# Tuning an antibody against a Patulibacter SCP2 domain-containing protein

The target is an SCP2 domain-containing protein from Patulibacter, and the sequence used here may be just one domain of it.

Target sequence: MPEPFRSPEELREVIDRLLAAMLRDELLIPRFAHYRVSHELRVTDTDQVLQARSLPPGSAVSGEWHWPETREQRWPVAVRFAMSADVMNRYLHGREPLVLAVARRRIRVSGDVKAALGIIPLRERTTELYEQLVATDYPHLAL

The binder is an antibody Fv, made of heavy and light variable domains.

Starting design: VH: QVQLVQSGPEVKKPGTSMKISCKASGFTFTNLLMQWVRQARGQRLEWIGWIVIGKGFTNYAQKFQERVTITRDMSTSTAYMELSSLRSEDTAVYYCAAKDIKIGYHPYWGQGTLVTVSS VL: DIQMTQSPSSLSASVGDRVTITCRASQSIYSYLNWYQQKPGRAPKLLIYAASKLESGVPSRFSGSGSGTDFTLTISSLQPEDFATYYCQQTFDQLYTFGQGTKLEIK

The predicted pose of the binder on its target:
């Protein structure tokens, strides 16, 4: 199962809550516009697939995400990531530096690899939001 | 026996600040998520913000972001909420409420503190 | 902020009646919804958490249902002590929000 998450459902809910917070965050909103997110993440433990993308400038919201269950539901994306649930938790806590994790094959990246570097400017604030979420509702995810 | 005890009522003039204490007894203080909520007479409950006691993380409702500060004192197991630049519409009963984040839901509420802002 | 809209704003009922109160979120909050009861001059009391789970010590005549955006609090047989104001609160977002309340009065 997707340890340290208690279930695939909890993993999805935690990530939905994180992404909702990120899309309302004053520091991250302009970075979604600037870096033009177009990403897919596969959780290798559960084969859950998350896709997230920036919306065009001037849109009512800066981005969107979904969890396609079939290949036909998937959007085109620039870059794809694959990692275990444990590596994802460590990454979101800021305990898994992206470049090192890729070099050590703990995170797999395919597609436009230069686009993968676009998540680095998002990471510090994303980690702050994630750690707040864990501290309020998910103490079992703490490191 | 757990208990949240708030400081007593206050009467304040517009433009000043007020600071309410909330002393936690019987809790593992470092495990608490503590929120602050107010209610003007005849009005809805209004969320002000929270603090995660152990790590000191805070979040505030946007309406209060520029005027509120929530703090804690680990040595006295006490949280504080300070609201500055008071106006008459800040007249309300202010509550603290806490839950132990390791145990989950069962929020305990303080008795409430009436703050009256009048000239 | 996530807006929480309760319906009705007020309601008159008799002892023994079945009462339903609804709460609608402006976006999906999954099941991160609490129901509180508040009597005049008193702090709120938690009744239901996680949309449908009954808090310890709360009578079984209270029940909650729903997920996503639409939620219902039901009192199956109203008792004299149930006349109060009821609030929903979302905790999905890190900026919590209450509904505007539903005042339940004796008919």
């Amino acid at each position: 199962m997707p340890e340290p998450f208690r279930s695939p459902e909890e993993l999805r809910e935690v990530i939905d809550r994180l992404l909702a917070a990120m899309l309302r965050d004053e520091l991250l909103i302009p970075r979604f516009a600037h870096y033009r997110v177009s990403h897919e993440l596969r959780v290798t433990d559960t084969d859950q697939v998350l896709q997230a993308r920036s919306l065009p400038p001037g849109s009512a919201v800066s981005g969107e995400w979904h969890w396609p269950e079939t290949r036909e539901q998937r959007w085109p994306v620039a870059v794809r990531f694959a990692m275990s649930a444990d590596v994802m938790n460590r990454y979101l806590h800021g305990r898994e530096p992206l470049v090192l994790a890729v070099a050590r094959r703990r995170i797999r990246v395919s597609g436009d690899v230069k686009a993968a570097l676009g998540i680095i400017p998002l990471r510090e604030r994303t980690t702050e939001l994630y750690e707040q979420l864990v501290a309020t509702d998910y103490p079992h995810l703490a490191l | 026996q757990v208990q949240l005890v708030q400081s007593g009522p206050e009467v304040k003039k517009p433009g000043t600040s007020m600071k309410i204490s909330c002393k936690a007894s019987g809790f593992t203080f470092t495990n608490l998520l503590m929120q602050w909520v107010r209610q003007a007479r005849g009005q809805r409950l209004e969320w002000i913000g929270w603090i995660v006691i152990g790590k000191g993380f805070t979040n505030y409702a946007q309406k209060f972001q520029e005027r509120v500060t929530i703090t804690r004192d680990m040595s006295t197991s006490t949280a504080y909420m300070e609201l500055s630049s008071l106006r008459s519409e800040d007249t309300a009963v202010y509550y603290c409420a806490a839950k132990d984040i390791k145990i989950g839901y069962h929020p305990y509420w303080g008795q409430g503190t009436l703050v009256t802002v009048s000239s | 902020d996530i807006q929480m809209t309760q319906s009705p704003s007020s309601l008159s009922a008799s002892v023994g009646d079945r009462v339903t109160i609804t709460c609608r979120a402006s976006q999906s909050i999954y099941s991160y919804l609490n129901w509180y009861q508040q009597k005049p001059g008193r702090a709120p009391k938690l009744l239901i958490y996680a949309a449908s789970k009954l808090e310890s010590g709360v009578p079984s005549r209270f029940s909650g249902s729903g997920s996503g955006t639409d939620f219902t609090l039901t009192i199956s047989s109203l008792q004299p002590e149930d006349f109060a104001t009821y609030y929903c609160q979302q905790t999905f977002d890190q900026l919590y929000t209450f509904g505007q309340g539903t005042k339940l009065e004796i008919k």

The site is mostly helical and draws on two stretches of the target. One supplies E13, D16, R17, A20, A21 and R24. The other supplies L129, E131, Q132, L133, A135, T136, D137 and P139, along with the loop residue Y138.

Numbering is sequential along each chain and follows no antibody scheme. Binder residues are marked heavy or light, and unmarked residues belong to the target. Each variant is built on the current lead and compared with it. Every structure and outcome here is computed, with nothing measured.

## 1. Heavy F57K

Heavy F57, in CDR-H2, rests against Q132 and A135. With lysine in its place, predicted affinity falls sharply, and the swap is dropped. The model finds no reliable binding arrangement, so there are no new contacts to inspect. A flexible, charged chain is probably a poor substitute for a flat ring lying on a helix.

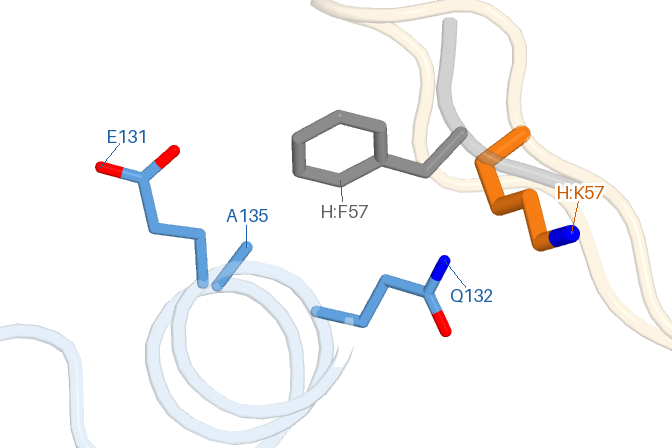
Heavy F57K near target E131, Q132 and A135, with the old side chain gray, the new one orange and target residues blue. These views use one predicted model apiece and draw its polar contacts as dashes; the discussion ignores those that don't recur across predictions.

## 2. Heavy K99G + light F92L

Heavy K99, in CDR-H3, forms a salt bridge with D137. Light F92, in CDR-L3, lies against R17 and A20 and hydrogen-bonds to R17 through its backbone. The double swap ranks far worse and yields no trustworthy complex. Glycine cannot make the salt bridge, and leucine offers less surface than phenylalanine, but this variant cannot apportion the blame.

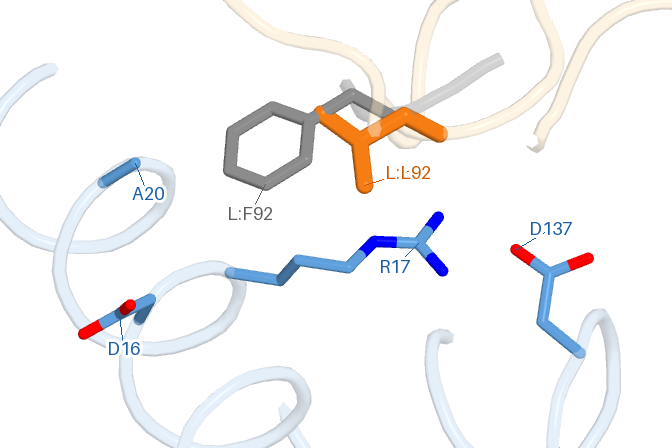
Light F92L with target D16, R17, A20 and D137.

## 3. Heavy L33S

Heavy L33, in CDR-H1, only grazes T136. Serine here is expected to reduce affinity greatly. It grazes T136 too, while heavy F57 loses A135, heavy I101 picks it up and heavy K55 pairs with E131. These contacts do not explain so large a drop, though leucine may help support the neighboring loops.

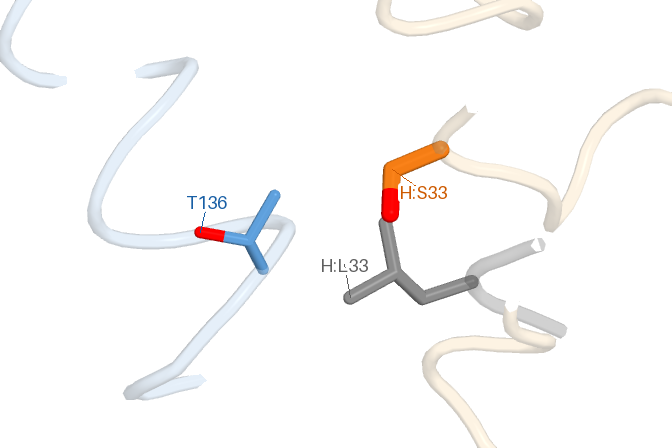
Heavy L33S beside target T136.

## 4. Heavy I101Y

Heavy I101, in CDR-H3, makes only glancing contact with A135, T136 and P139. The tyrosine variant badly underperforms in silico. Its ring settles on A135, and other contacts appear, including light I2 with R24. However, heavy F57 loses A135 and heavy K99 loses its salt bridge to D137. The larger side chain seems to shift the interface at the expense of more useful interactions.

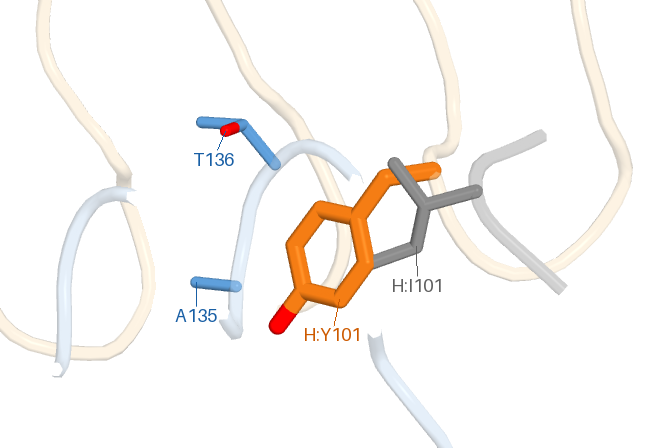
Heavy I101Y with target A135 and T136.

## 5. Light Y30S

Light Y30, in CDR-L1, leans on E13 and D16 and hydrogen-bonds to D16. Predicted affinity decreases steeply with serine, which keeps no consistent contact with the target. Light Y32 gains contacts with E13 and R17, but heavy N59 loses its hydrogen bond to Q132, heavy K99 its salt bridge and light F92 its contact with A20. Serine is probably too small to brace this edge of the interface.

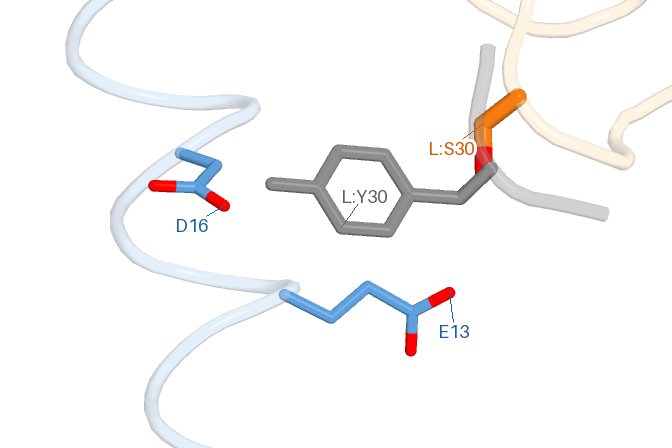
Light Y30S near target E13 and D16.

## 6. Heavy W50F + light Y30R

Heavy W50, in CDR-H2, covers T136, while light Y30 meets E13 and D16. This pair ranks much worse, and the model cannot place the antibody with confidence. Arginine looks like a natural partner for acidic residues, but any benefit fails to show alongside the smaller ring at heavy 50. Either swap, or both, could be responsible.

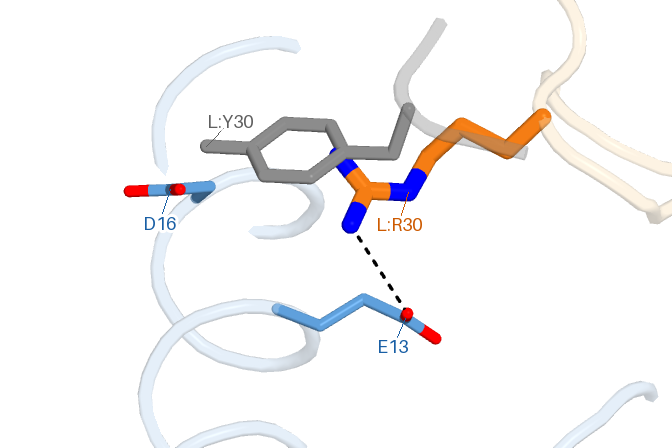
Light Y30R near target E13 and D16.

## 7. Heavy I101N

This swap puts a small amide in place of heavy I101, which brushes A135, T136 and P139. Predicted affinity is essentially unchanged, so the starting design remains the current lead. Asparagine hydrogen-bonds to the backbone of A135, and heavy K99 gains a bond to the backbone of T136. Such bonds may only repay the cost of displacing water. The position appears to accept a modest side chain more readily than a bulky ring.

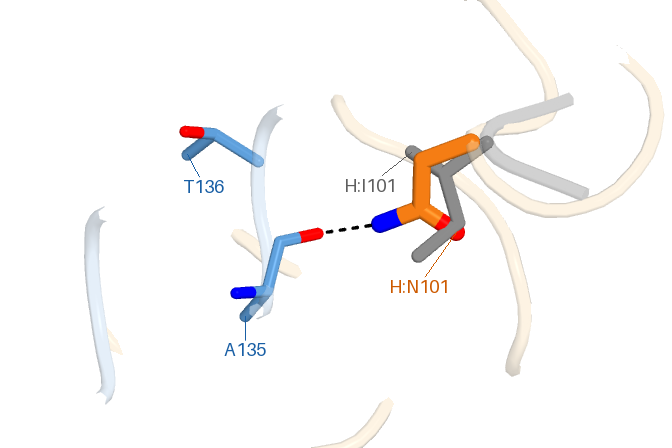
Heavy I101N with target A135 and T136.

## 8. Light Q94F

Light Q94, in CDR-L3, sits near R17, Q132, L133, T136 and D137 but hardly engages them. With phenylalanine, predicted affinity rises, and this variant becomes the current lead. The ring nestles against L129, Q132 and L133. The likely gain comes from covering the two target leucines, a nonpolar patch poorly served by glutamine's amide.

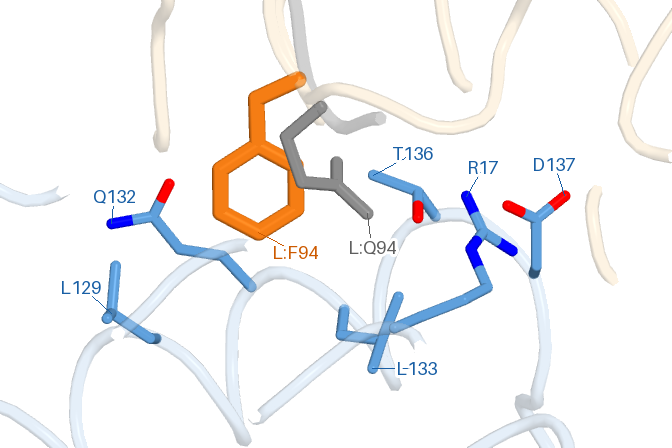
Light Q94F among target R17, L129, Q132, L133, T136 and D137.

## 9. Heavy F57S

In the current lead, heavy F57 spans E131, Q132 and A135. Serine ranks far worse and is not kept. It reaches only Q132, giving up the rest of the ring's footprint. Together with the lysine result, this suggests that the position needs a broad nonpolar face.

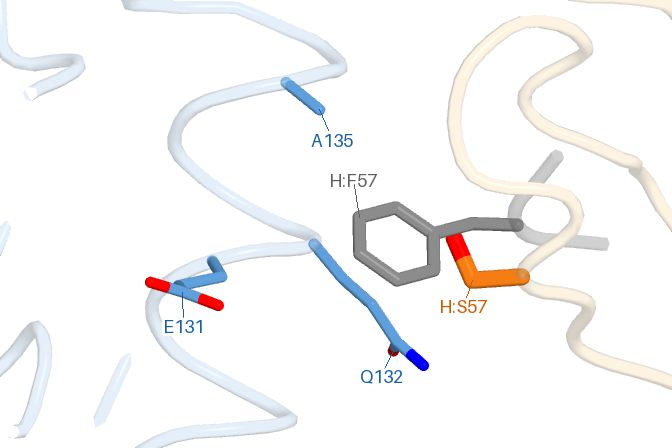
Heavy F57S with target E131, Q132 and A135.

## 10. Heavy K99R + light Y32R

Heavy K99 pairs with D137, while light Y32, in CDR-L1, hydrogen-bonds to E13 and lies along R17. The variant outperforms the current lead in silico, and both swaps are carried forward.

Heavy R99 keeps the salt bridge and adds a hydrogen bond to the backbone of T136. Light R32 bridges E13 and D137, presses against D137 and hydrogen-bonds to Y138. Arginine's broad charged tip can serve several partners, which plausibly outweighs the repulsion between light R32 and nearby R17, as well as heavy V52 losing A135. This variant alone cannot divide the credit.

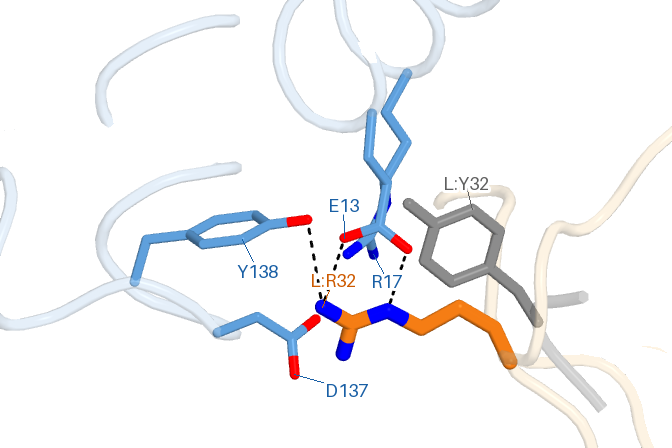
Light Y32R among target E13, R17, D137 and Y138.

## 11. Light F92L

Light F92 now rests on D16 and R17, with its backbone bonded to R17. On its own, the swap to leucine causes a large fall in predicted affinity. Leucine keeps the R17 interactions but loses D16. Light Y30 also loses D16, and light T91 loses its backbone bond to R17. The ring may therefore hold neighboring residues in position as well as touching the target itself.

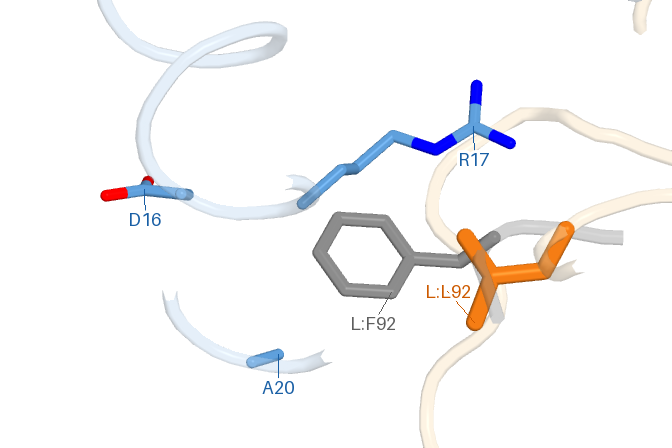
Light F92L with target D16, R17 and A20.

## 12. Light Q27D

Light Q27, in CDR-L1, hydrogen-bonds to R24 in the current lead. Aspartate ranks about the same and is not adopted. Despite its complementary charge, the shorter side chain forms no lasting contact with the target. The original hydrogen bond probably contributes little.

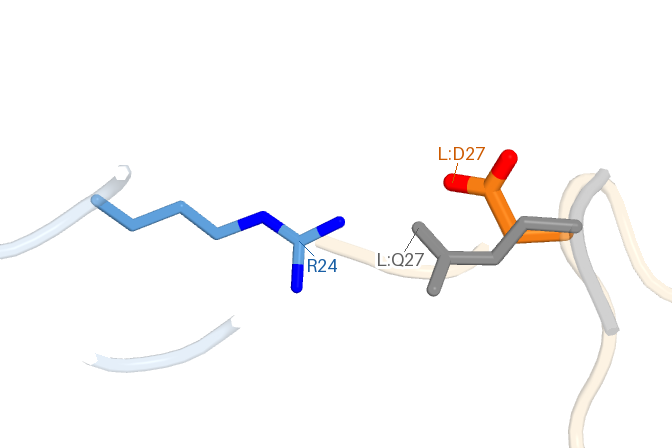
Light Q27D near target R24.

## 13. Light Y30L

Light Y30 still contacts E13 and D16, with a hydrogen bond to D16. Leucine is expected to enhance affinity, making this variant the current lead.

Light L30 touches only E13. Heavy V52 regains A135 and light F92 regains A20, while light F94 loses a contact with A21. Light R32 loses its close packing with D137 and its bond to Y138, but keeps its salt bridges. The bond to D16 is evidently dispensable in this setting. Leucine may supply the bulk that serine lacked while letting the interface settle differently, though the contacts give no clear explanation.

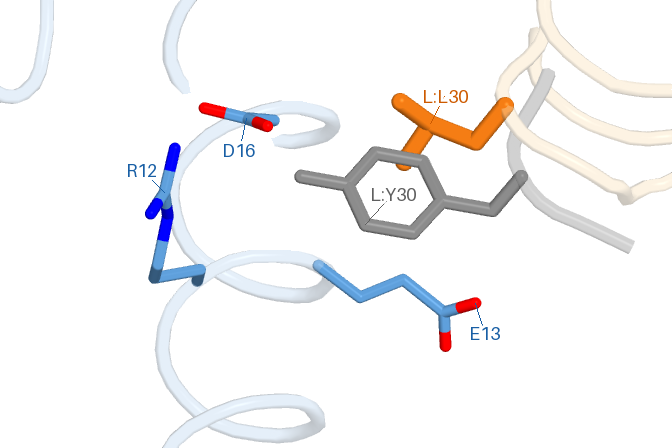
Light Y30L with target R12, E13 and D16.

## 14. Light R32Y

Light R32 bridges E13 and D137 and lies against the like-charged R17. Restoring tyrosine, with heavy R99 still present, decreases predicted affinity, so arginine stays. Tyrosine hydrogen-bonds to E13, R17 and Y138 and rests on E13 and R17, but it cannot form salt bridges. Heavy V52 also loses A135, and light L30 loses E13. This reversal isolates a benefit from light R32, most likely its pairing with the acidic residues.

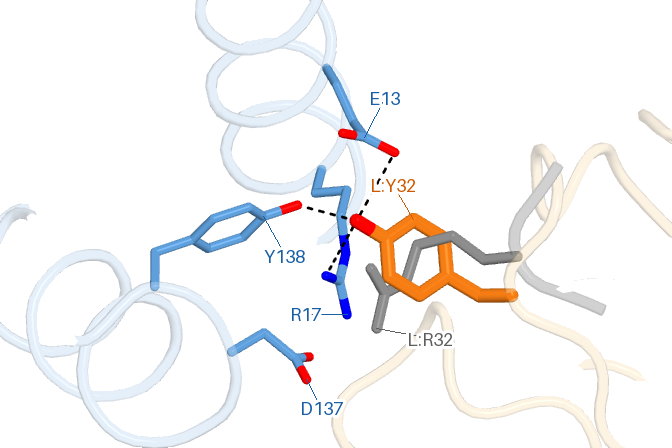
Light R32Y among target E13, R17, D137 and Y138.

## 15. Heavy F57V + light F94M

Heavy F57 covers E131, Q132 and A135, and light F94 covers L129, Q132 and L133. Replacing both rings gives a variant that ranks far worse. Valine merely skims Q132, methionine keeps Q132 and L133 but misses L129, and heavy K102 loses contact with P139. Both replacements are nonpolar, so size and shape probably matter too, although their separate costs are unknown.

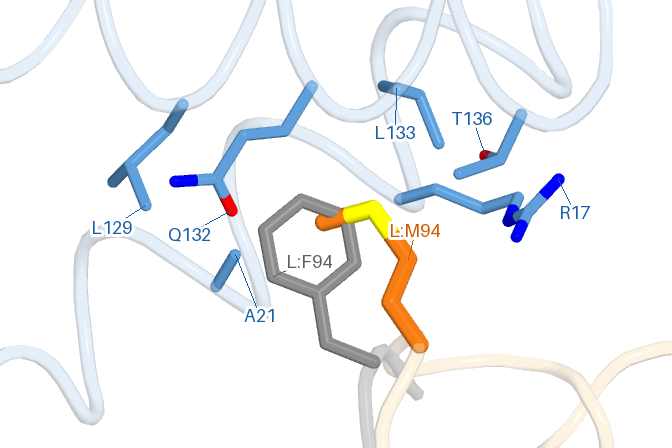
Light F94M among target R17, A21, L129, Q132, L133 and T136.

## 16. Light F94Q

This swap returns light F94, which sits against L129, Q132 and L133, to its original glutamine. Predicted affinity falls, and phenylalanine is retained. Glutamine touches L133 and hydrogen-bonds to T136, but gives up L129 and Q132. Heavy V52 loses A135, and heavy N59 loses its bond to Q132. As in variant 8, covering the leucine patch appears more valuable than offering a polar group.

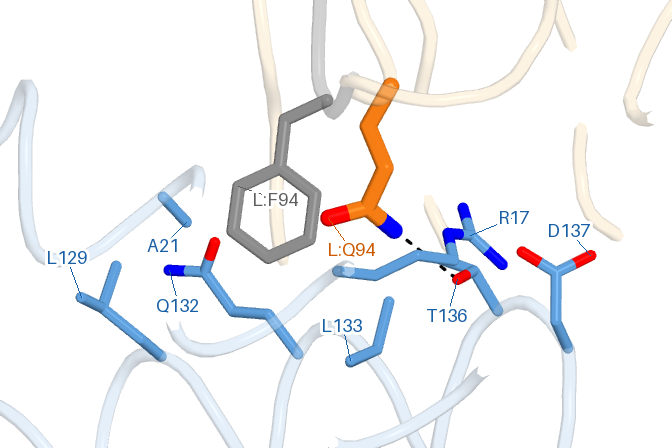
Light F94Q among target R17, A21, L129, Q132, L133, T136 and D137.

## 17. Heavy K55W + light T91W

Heavy K55, in CDR-H2, has only marginal contact with A135, and light T91, in CDR-L3, hydrogen-bonds to R17 through its backbone. The double tryptophan variant underperforms by a wide margin in silico and is discarded. No dependable complex emerges. Crowding by one or both large rings is plausible, but there are no contacts to confirm it.

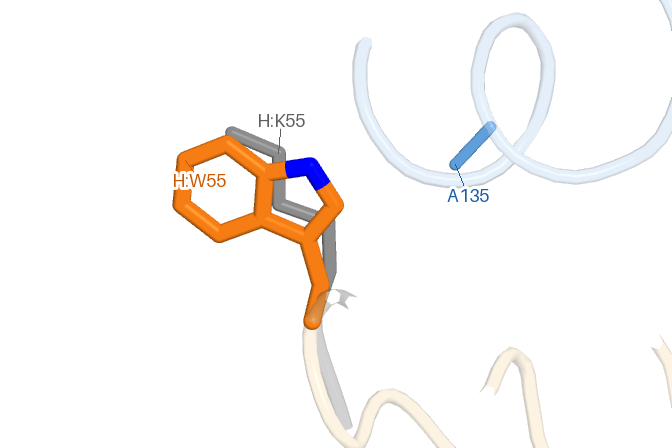
Heavy K55W near target A135, with the variant laid onto the earlier design's pose.

## The resulting design

The best design overall is variant 13, which carries heavy K99R + light Y30L + light Y32R + light Q94F. It ranks far better than the starting design, and its interface is predicted with confidence.

Final design: VH: QVQLVQSGPEVKKPGTSMKISCKASGFTFTNLLMQWVRQARGQRLEWIGWIVIGKGFTNYAQKFQERVTITRDMSTSTAYMELSSLRSEDTAVYYCAARDIKIGYHPYWGQGTLVTVSS VL: DIQMTQSPSSLSASVGDRVTITCRASQSILSRLNWYQQKPGRAPKLLIYAASKLESGVPSRFSGSGSGTDFTLTISSLQPEDFATYYCQQTFDFLYTFGQGTKLEIK

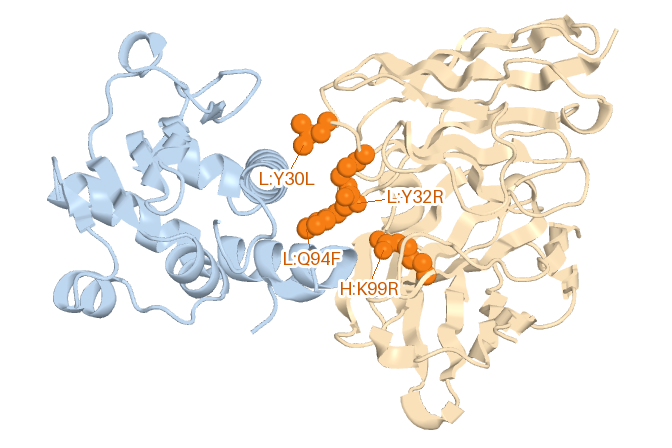
The whole final complex, with the target pale blue, the binder pale orange and side chains that differ from the start shown as orange spheres.

## What this target wants from a binder

The predictions favor aromatic rings laid against the target's helices: heavy F57 across E131, Q132 and A135, light F94 over L129, Q132 and L133, and light F92 against R17 and A20. They also favor positive charge facing E13 and D137. Light R32 reaches both, while heavy R99 pairs with D137, although its advantage over lysine is never tested alone. At light 30, beside E13, a medium-sized nonpolar leucine ranks best among the residues tried.

Supporting contacts in the final model include heavy W50 on T136, heavy V52 on A135, heavy N59 with Q132, heavy K102 on P139, the light T91 backbone with R17 and light D93 with R24. None of these residues is swapped alone, so their individual worth is uncertain.

The predictions argue against replacing the three phenylalanines with smaller or polar side chains, against serine at light 30 or heavy 33, and against tyrosine at heavy 101. The polar swaps heavy I101N and light Q27D bring no predicted gain. The favored binder covers nonpolar patches and pairs with the acidic residues without disturbing the contacts around them.